# Fitting a helical minibinder to GDP-mannose pyrophosphatase

A protein surface that mixes oily side chains with charges and exposed backbone poses an awkward chemical problem. Covering the oily parts is favorable, but every polar group buried along the way gives up water and needs a new partner. This site, on a GDP-mannose pyrophosphatase from the Bacteroidota/Chlorobiota group, spread such a mixture across strands, loops and the end of a helix.

The target sequence: MKSSWKKLSTEILHRNNWWSYFIDRFNGVGNDISKTREYHYVHTNGSSLIIPVNNDGKIILVKQYRYLNKKFSIEFPCGGVKDDHTFIETADLELQEETKFKSSQLIKIGGFNPFNGVTDEICNVFIATKLSDSFLESDDTEELEVHFYYPDEINQLISSGEIWDGMTIAAWGIAKDYFQLK

The starting binder, 72 residues long: MTDEEIRARYERNKAEAEAVAREFAEAGDEENRSDAEGLIGMVEQQLRTGVQSPERAARALRVVPDVMRRRQ

Predicted starting complex, target first:
């Protein structure tokens, strides 16, 4: 909030298992002392997104059906952070659950807000190396297909629109200099 | 650029990236040291497997100090 506003309260208008709807309320200060303002937003605990690089130098993405747009989407593995987990713990678990690979080296390379006008969510981006098979049994991996691409192929899939997930495109924008074509 | 010049750039950029990892080690920052070493290791694997040319690997190694020193 700009220095001309004083936050008075936060109210939770709705909560579900994945996010909450908040309103922050403010009064003005100084020349704006008589003004009021609200900010409506989606609150989350954040998310972790994983760019898994296998021993052959291919990158692992998942293909899943996205209900809201009613189409399949090719994406980096990603999941929301639960109250009792850190970003890196989330990255480790989501990688295993979505791809059936585990990593002995997760490297944090950056982060982004997926929709900064609407949510306070920060997504942390990890490169995962030293992959091996995971036997972690978890619940909701039906309909995920695991796909392997060289970095050049990912660039092509983004350019063609086959990759249309904004979080995947943003994460690749952070990561791609490590996989530079020229 | 000749193969010799590319190799020299690669070794120079690798040395700089390794220096960043040592800076974190000297500061007792194990998490960032591990991240820096992981990035170096990843680039080396890409070169070894042929995913990256030597010239592209040299440029990728240059990114490591640029990114990691911001964490200091």
């Amino acid at each position: 909030m700009k220095s001309s506003w004083k936050k008075l309260s936060t109210e939770i208008l709705h909560r579900n298992n994945w996010w909450s709807y908040f309103i922050d309320r403010f009064n003005g200060v100084g020349n704006d002392i008589s003004k009021t303002r609200e900010y409506h937003y989606v609150h989350t605990n954040g998310s972790s997104l994983i760019i898994p690089v296998n021993n052959d130098g291919k990158i692992i993405l998942v293909k899943q059906y996205r209900y809201l747009n009613k189409k399949f989407s090719i994406e980096f593995p990603c999941g929301g952070v639960k109250d009792d987990h850190t970003f890196i713990e989330t990255a480790d678990l989501e990688l295993q659950e979505e791809t059936k690979f585990k990593s002995s080296q997760l490297i944090k390379i950056g982060g982004f807000n997926p929709f900064n006008g609407v949510t306070d969510e920060i997504c942390n981006v990890f490169i995962a190396t030293k992959l091996s098979d995971s036997f972690l049994e978890s619940d909701d991996t039906e309909e995920l297909e695991v796909h392997f691409y060289y970095p050049d192929e990912i660039n092509q899939l983004i350019s063609s629109g086959e990759i249309w997930d904004g979080m995947t495109i943003a994460a690749w924008g952070i990561a791609k200099d490590y996989f530079q074509l020229k | 650029m000749t193969d010799e010049e590319i190799r020299a750039r690669y070794e120079r950029n690798k040395a700089e990236a390794e220096a960043v990892a040592r800076e974190f080690a000297e500061a007792g920052d194990e998490e960032n040291r591990s991240d820096a070493e992981g990035l170096i290791g990843m680039v080396e694997q890409q070169l070894r497997t042929g995913v990256q040319s030597p010239e592209r690997a040299a440029r990728a190694l240059r990114v490591v100090p640029d990114v990691m020193r911001r964490r200091q």

All structures and binding outcomes here were computed by structure prediction, not measured. Each candidate was built on the best design so far, the incumbent, and compared with it.

## 1. D to N at position 35

The binder received one change in helix 2, D to N at position 35, and predicted binding improved. D35 had rested against the target's I107. N35 kept that contact, added target K108 and hydrogen-bonded to its backbone. An amide can donate a hydrogen bond where a carboxylate cannot, which probably explained the gain. This candidate became the incumbent.

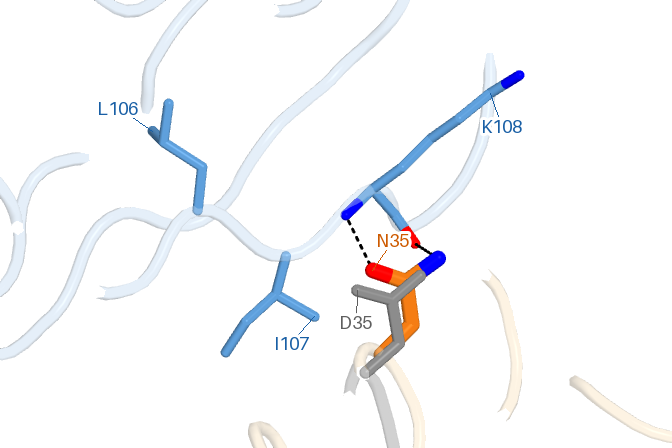
D to N at position 35, with the old side chain gray, the new one orange and target L106, I107 and K108 blue. These views use one predicted model apiece and draw its polar contacts as dashes; the text goes by what most predictions agree on, which may be fewer bonds.

## 2. Positions 46, 59 and 65

The binder bearing Q to F at position 46, R to K at 59 and P to V at 65 was predicted to outperform the incumbent. On helix 2, Q46 had only grazed the target, whereas F46 settled against its hydrophobic V53 and F179. Neither K59 nor V65 made a lasting contact, though removing proline may have steadied helix 3. All three changes were kept, their separate contributions unknown.

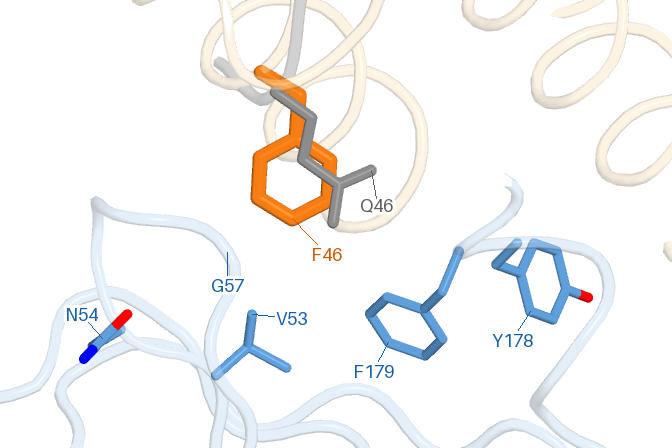
Q to F at position 46, with target V53, N54, G57, Y178 and F179.

## 3. Positions 31 and 39

With E to D at position 31 and L to F at 39, both in helix 2, predicted binding fell sharply. The shorter D31 lost a salt bridge to the target's K108. L39 had spanned target I107, I109 and Y178, but F39 retained only Y178, suggesting that a rigid ring fitted this patch poorly. Either loss could have mattered, and both changes were dropped.

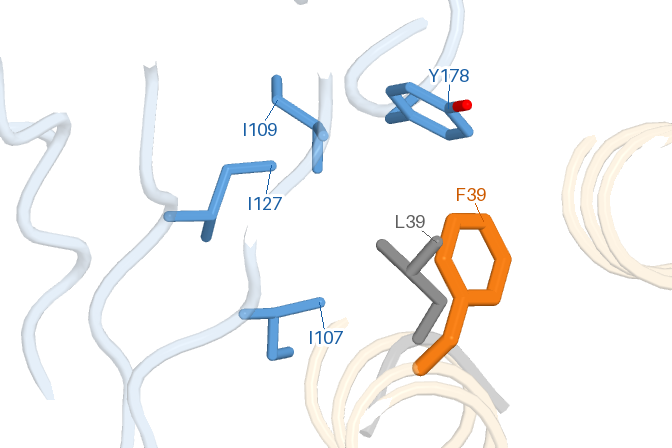
L to F at position 39, with target I107, I109, I127 and Y178.

## 4. Positions 31 and 39

Against the incumbent, the candidate with E to W at position 31 and L to R at 39 was predicted to be much the weaker binder. W31 could not form the salt bridge, and R39 merely brushed the hydrophobic patch, where a charge would be costly to bury. The binder shifted, and its N35 no longer lay against target I107 and K108. The incumbent stayed.

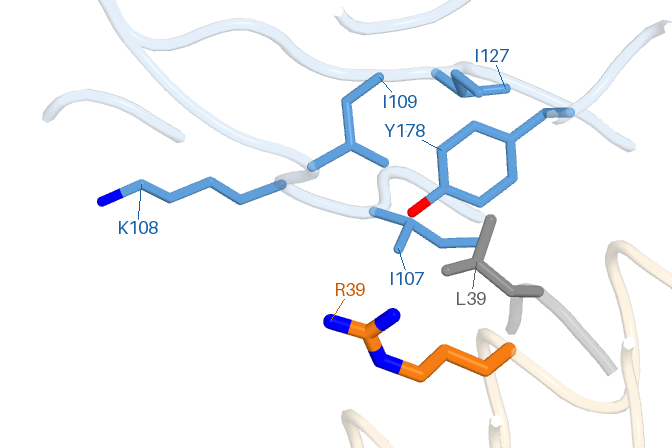
L to R at position 39, with target I107, K108, I109, I127 and Y178.

## 5. Positions 31, 39 and 46

Changing E to D at position 31, L to M at 39 and F to H at 46 greatly weakened predicted affinity. M39 still reached the patch, trading target I109 for I127. However, D31 again lacked the salt bridge, and the more polar H46 gave up close contact with target V53 and F179. The blame could not be divided, and none was kept.

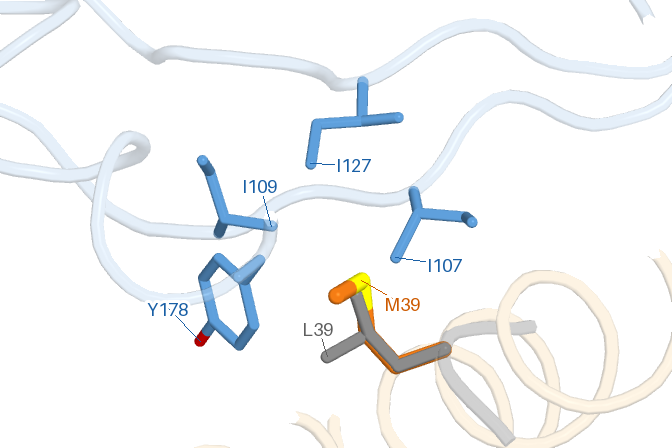
L to M at position 39, with target I107, I109, I127 and Y178.

## 6. Positions 45 and 68

Two changes were made, Q to H at position 45 and M to F at 68, and the predicted result was an improvement. On helix 2, Q45's hydrogen bond to target N55 gave way to a glancing touch. On helix 3, F68 just reached target Y178, where M68 had made no stable contact. These contacts did not explain the gain, but both changes entered the incumbent.

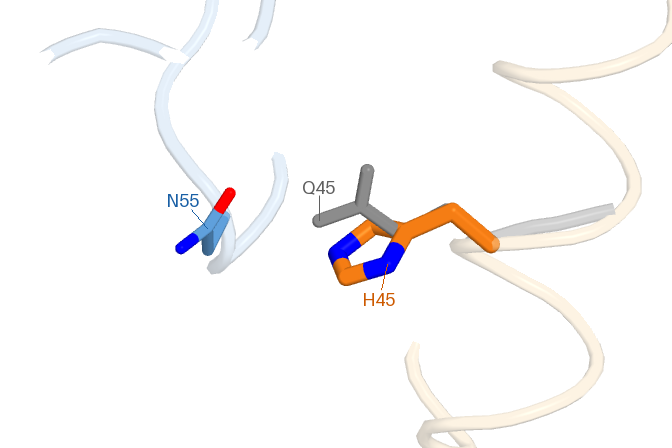
Q to H at position 45, with target N55.

## 7. Positions 35, 45 and 49

The binder carrying N to F at position 35, H to T at 45 and T to Y at 49 fell far short of the incumbent in predicted binding. F35 spread onto target I88 and L106, while T45 and Y49 both closed in on target N55. Yet position 35's backbone hydrogen bond and E31's salt bridge, both to target K108, disappeared. Extra packing apparently could not repay such losses, and the candidate was discarded.

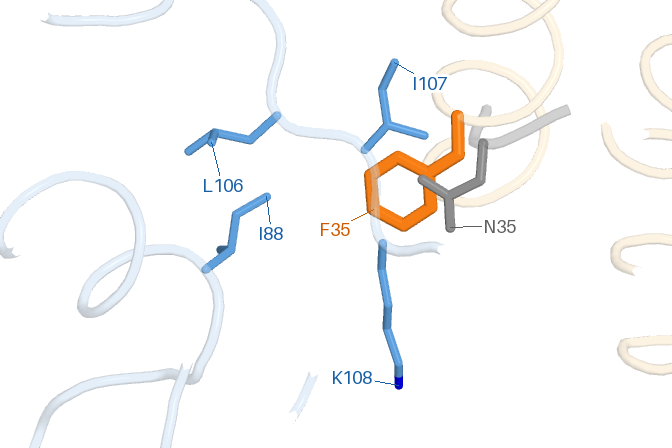
N to F at position 35, with target I88, L106, I107 and K108.

## 8. A to V at position 36

With A to V at position 36, predicted binding stayed about level. Neither side chain at this helix 2 position held a contact with the target. The binder's H45 gained packing and a backbone hydrogen bond with target N55, to no evident benefit. The incumbent remained.

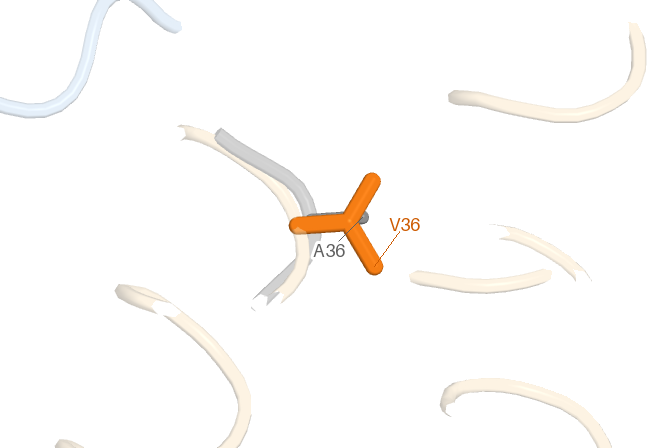
A to V at position 36, with no target residue near enough to draw.

## 9. H to T at position 45

The candidate with H to T at position 45 was predicted to bind about as well as the incumbent. T45 sat more snugly against target N55, and the binder's F46 regained target F179, but E31's salt bridge was among the contacts lost. Gains and losses may have cancelled. The change was not kept, though it suggested that candidate 7 had suffered mainly from its other changes.

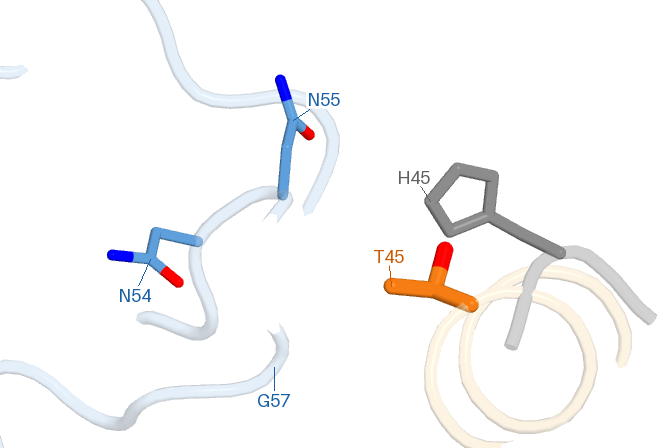
H to T at position 45, with target N54, N55 and G57.

## 10. Positions 36, 47 and 67

Changing A to V at position 36, L to Y at 47 and V to T at 67 improved predicted affinity. Positions 36 and 47 in helix 2 still had no lasting target contact, and 67 in helix 3 still skimmed target Y178. Elsewhere, the binder's H45 and Q52 gained hydrogen bonds to the backbone of target N55 and Y178, respectively.

V36 alone had already produced the H45 bond without benefit, so the gain probably involved Y47 or T67 acting indirectly. All three changes were carried forward.

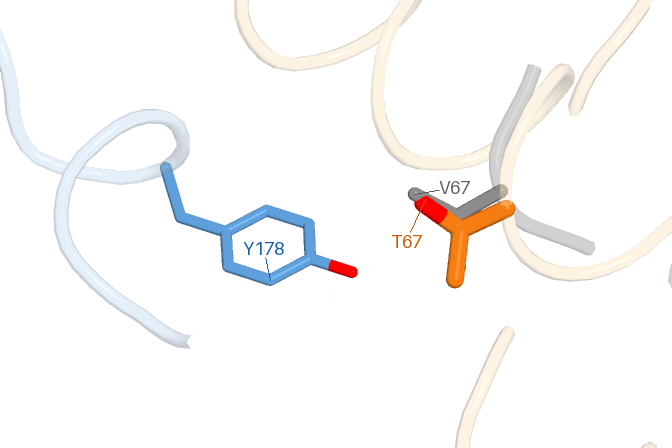
V to T at position 67, with target Y178.

## 11. Positions 35 and 45

The changes were N to Y at position 35 and H to Q at 45, and the outcome was a steep predicted decline. Y35 still bonded to the backbone of target K108, but Q45 left target N55 for V53, T129 and K130. The binder had moved, costing E31 its salt bridge and L39 its hold on target I109 and Y178. Earlier incumbents had carried Q45, so the bulky tyrosine seemed the likelier cause. Neither change was kept.

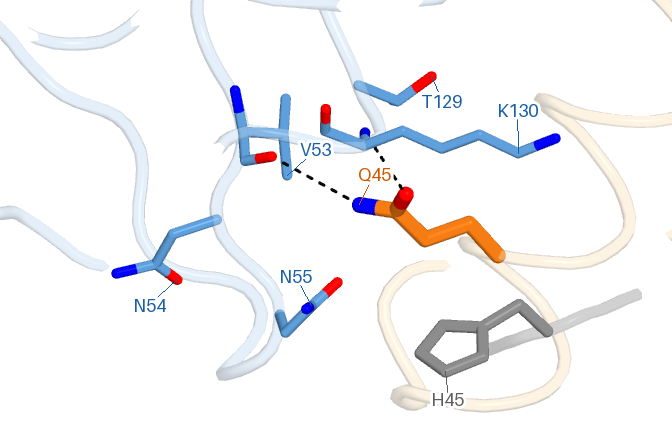
H to Q at position 45, with target V53, N54, N55, T129 and K130.

## 12. Positions 42, 52 and 60

The binder bearing M to L at position 42, Q to I at 52 and A to N at 60 was predicted to underperform the incumbent. L42 kept target T129 but lost F179. In the binder's loop, I52's nonpolar side chain could not replace glutamine's hydrogen bonds to the backbone of target Y178 and Q180. N60 exchanged packing against target Y178 for a bond to Q180's backbone. The grip on the target's tail probably loosened, and the incumbent stood.

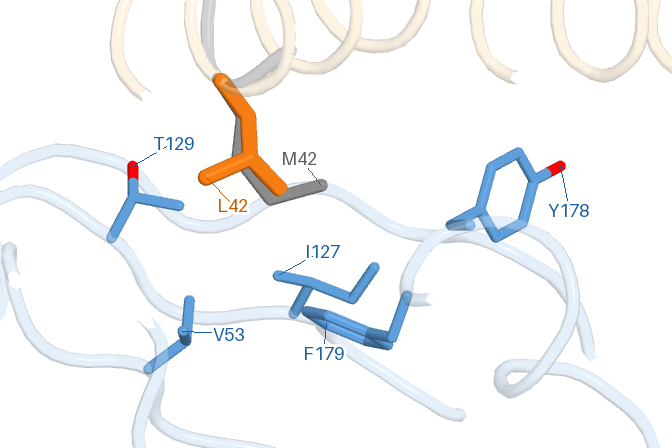
M to L at position 42, with target V53, I127, T129, Y178 and F179.

## 13. Positions 60 and 63

After A to V at position 60 and V to Y at 63, predicted binding hardly moved. V60 kept target Y178 and added Q180, while Y63 met target D177 and Y178 as valine had. The binder's Q52 lost its bond to target Y178. This face of helix 3 seemed to tolerate bulk without rewarding it, and the changes were set aside.

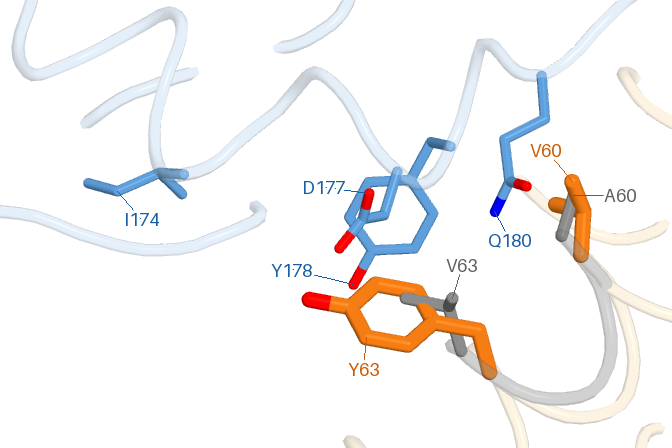
V to Y at position 63 and A to V at 60, with target I174, D177, Y178 and Q180.

## 14. Positions 31, 45 and 71

Compared with the incumbent, the candidate with E to K at position 31, H to N at 45 and R to K at 71 was expected to bind far more weakly. N45 preserved the backbone bond to target N55. K31 lost the salt bridge, now carrying the same charge as target K108, and K71 lost arginine's hydrogen bond from helix 3 to the backbone of target I109. Releasing these neighboring anchors probably hurt, and nothing was kept.

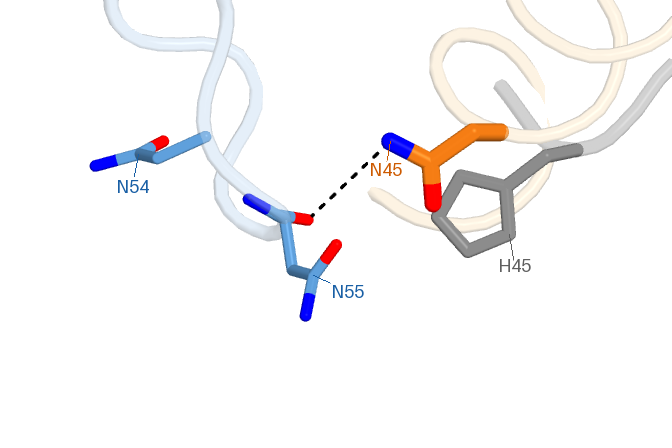
H to N at position 45, with target N54 and N55.

## 15. Positions 31, 38 and 71

Changing E to Y at position 31, G to A at 38 and R to S at 71 sharply reduced predicted affinity. A38's methyl group pressed on target Q105 and I107, which glycine had scarcely reached. But Y31 leaned on target K108 without pairing its charge, S71 lost the bond to target I109, and N35 let go of K108. The polar losses likely outweighed the added packing, and the incumbent held.

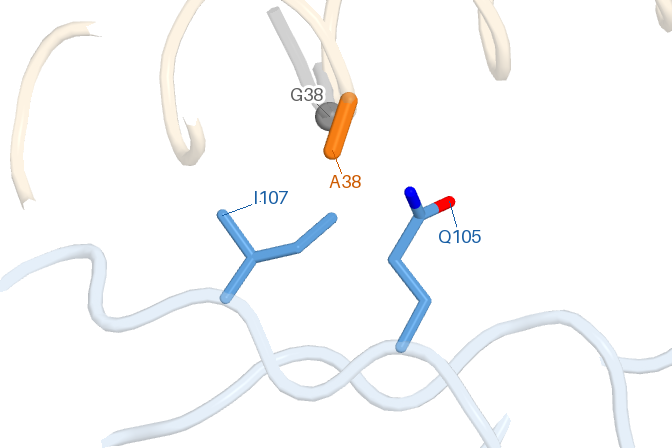
G to A at position 38, with target Q105 and I107.

## 16. Positions 34 and 39

Helix 2 received S to E at position 34 and L to E at 39, and predicted binding declined severely. No reliable bound arrangement emerged, so new contacts could not be read. S34 had only brushed target Q105, whereas L39 had nestled among target I107, I109 and Y178. A charge facing that oily patch was the more plausible culprit. Both changes were dropped.

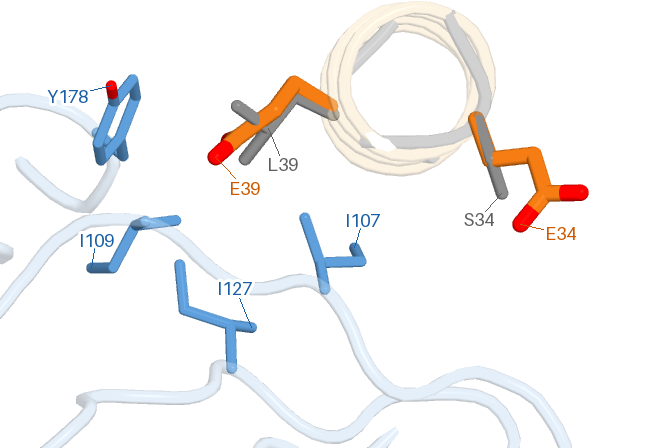
L to E at position 39 and S to E at 34, laid onto the incumbent's pose, with target I107, I109, I127 and Y178.

## 17. Positions 39, 56 and 60

The binder with L to M at position 39, R to I at 56 and A to E at 60 was predicted to trail the incumbent by a wide margin. Its placement was too uncertain to interpret. Previously, R56 had lain along target Q180, L181 and K182 and bonded to K182's backbone, which an isoleucine side chain cannot do. E60 put a charge where alanine had met target Y178, and M39 may also have contributed. None was retained.

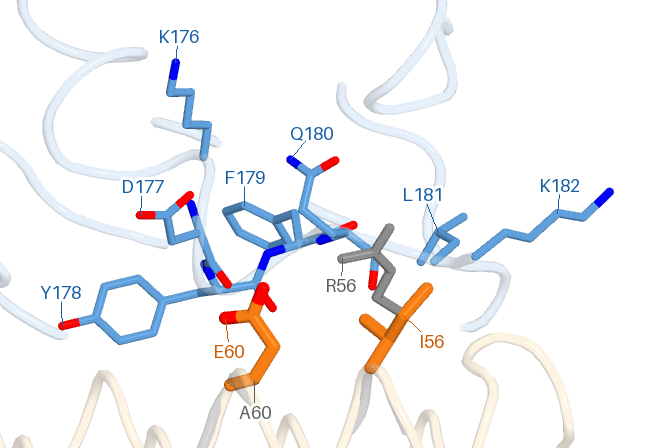
R to I at position 56 and A to E at 60, laid onto the incumbent's pose, with target K176 through K182.

## 18. Positions 42, 45 and 67

With M to E at position 42, H to Y at 45 and T to L at 67, predicted binding dropped steeply. E42 kept target T129 but lost F179, plausibly because a carboxylate suits that nonpolar ring poorly. Y45 lost histidine's backbone bond to target N55, and L67 traded a faint touch on target Y178 for one on I109. The incumbent was unchanged.

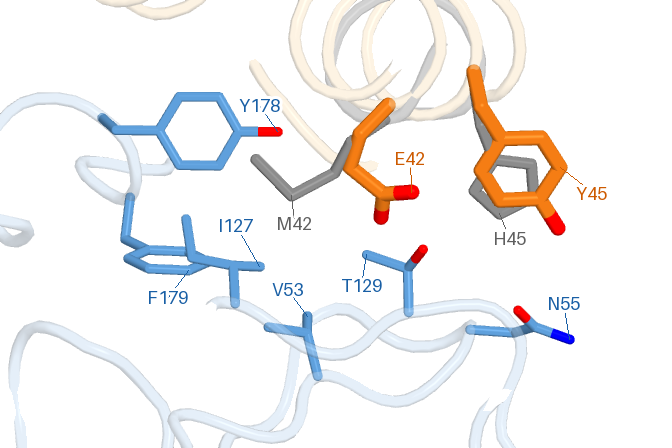
M to E at position 42 and H to Y at 45, with target V53, N55, I127, T129, Y178 and F179.

## What this target wants

Candidate 10 was the best design, with a confidently modelled interface and far better predicted binding than the start. It had accumulated N35, V36, H45, F46, Y47, K59, V65, T67 and F68.

Its sequence: MTDEEIRARYERNKAEAEAVAREFAEAGDEENRSNVEGLIGMVEHFYRTGVQSPERAAKALRVVVDTFRRRQ

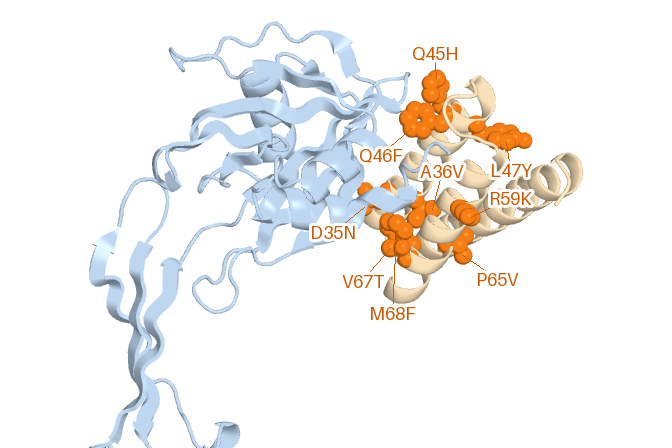
The final complex, with the target pale blue, the binder pale orange and side chains that differ from the start as orange spheres.

The predictions favored a hydrophobic center on binder helix 2: leucine at 39 against target I107, I109 and Y178, methionine at 42 against T129 and F179, and phenylalanine at 46 against V53. Beside it, they favored polar partners for a target strand: glutamate at 31 for K108's charge, asparagine at 35 for its backbone, and arginine at 71 for the backbone of I109. Of these, only N35 was tested alone.

At the target's tail, the favored design used the long hydrogen-bonding side chains of Q52 and R56, while its small nonpolar A60, V63 and V64 gathered around target Y178. There was some latitude, with threonine tolerated at binder position 45 and larger residues at 60 and 63.

The combinations to avoid, by these predictions, replaced L39, put a charge at 42 or an aromatic ring at 35, or stripped away several polar anchors. More contact did not reliably mean better predicted binding, especially when it came at the expense of hydrogen bonds to the target's backbone.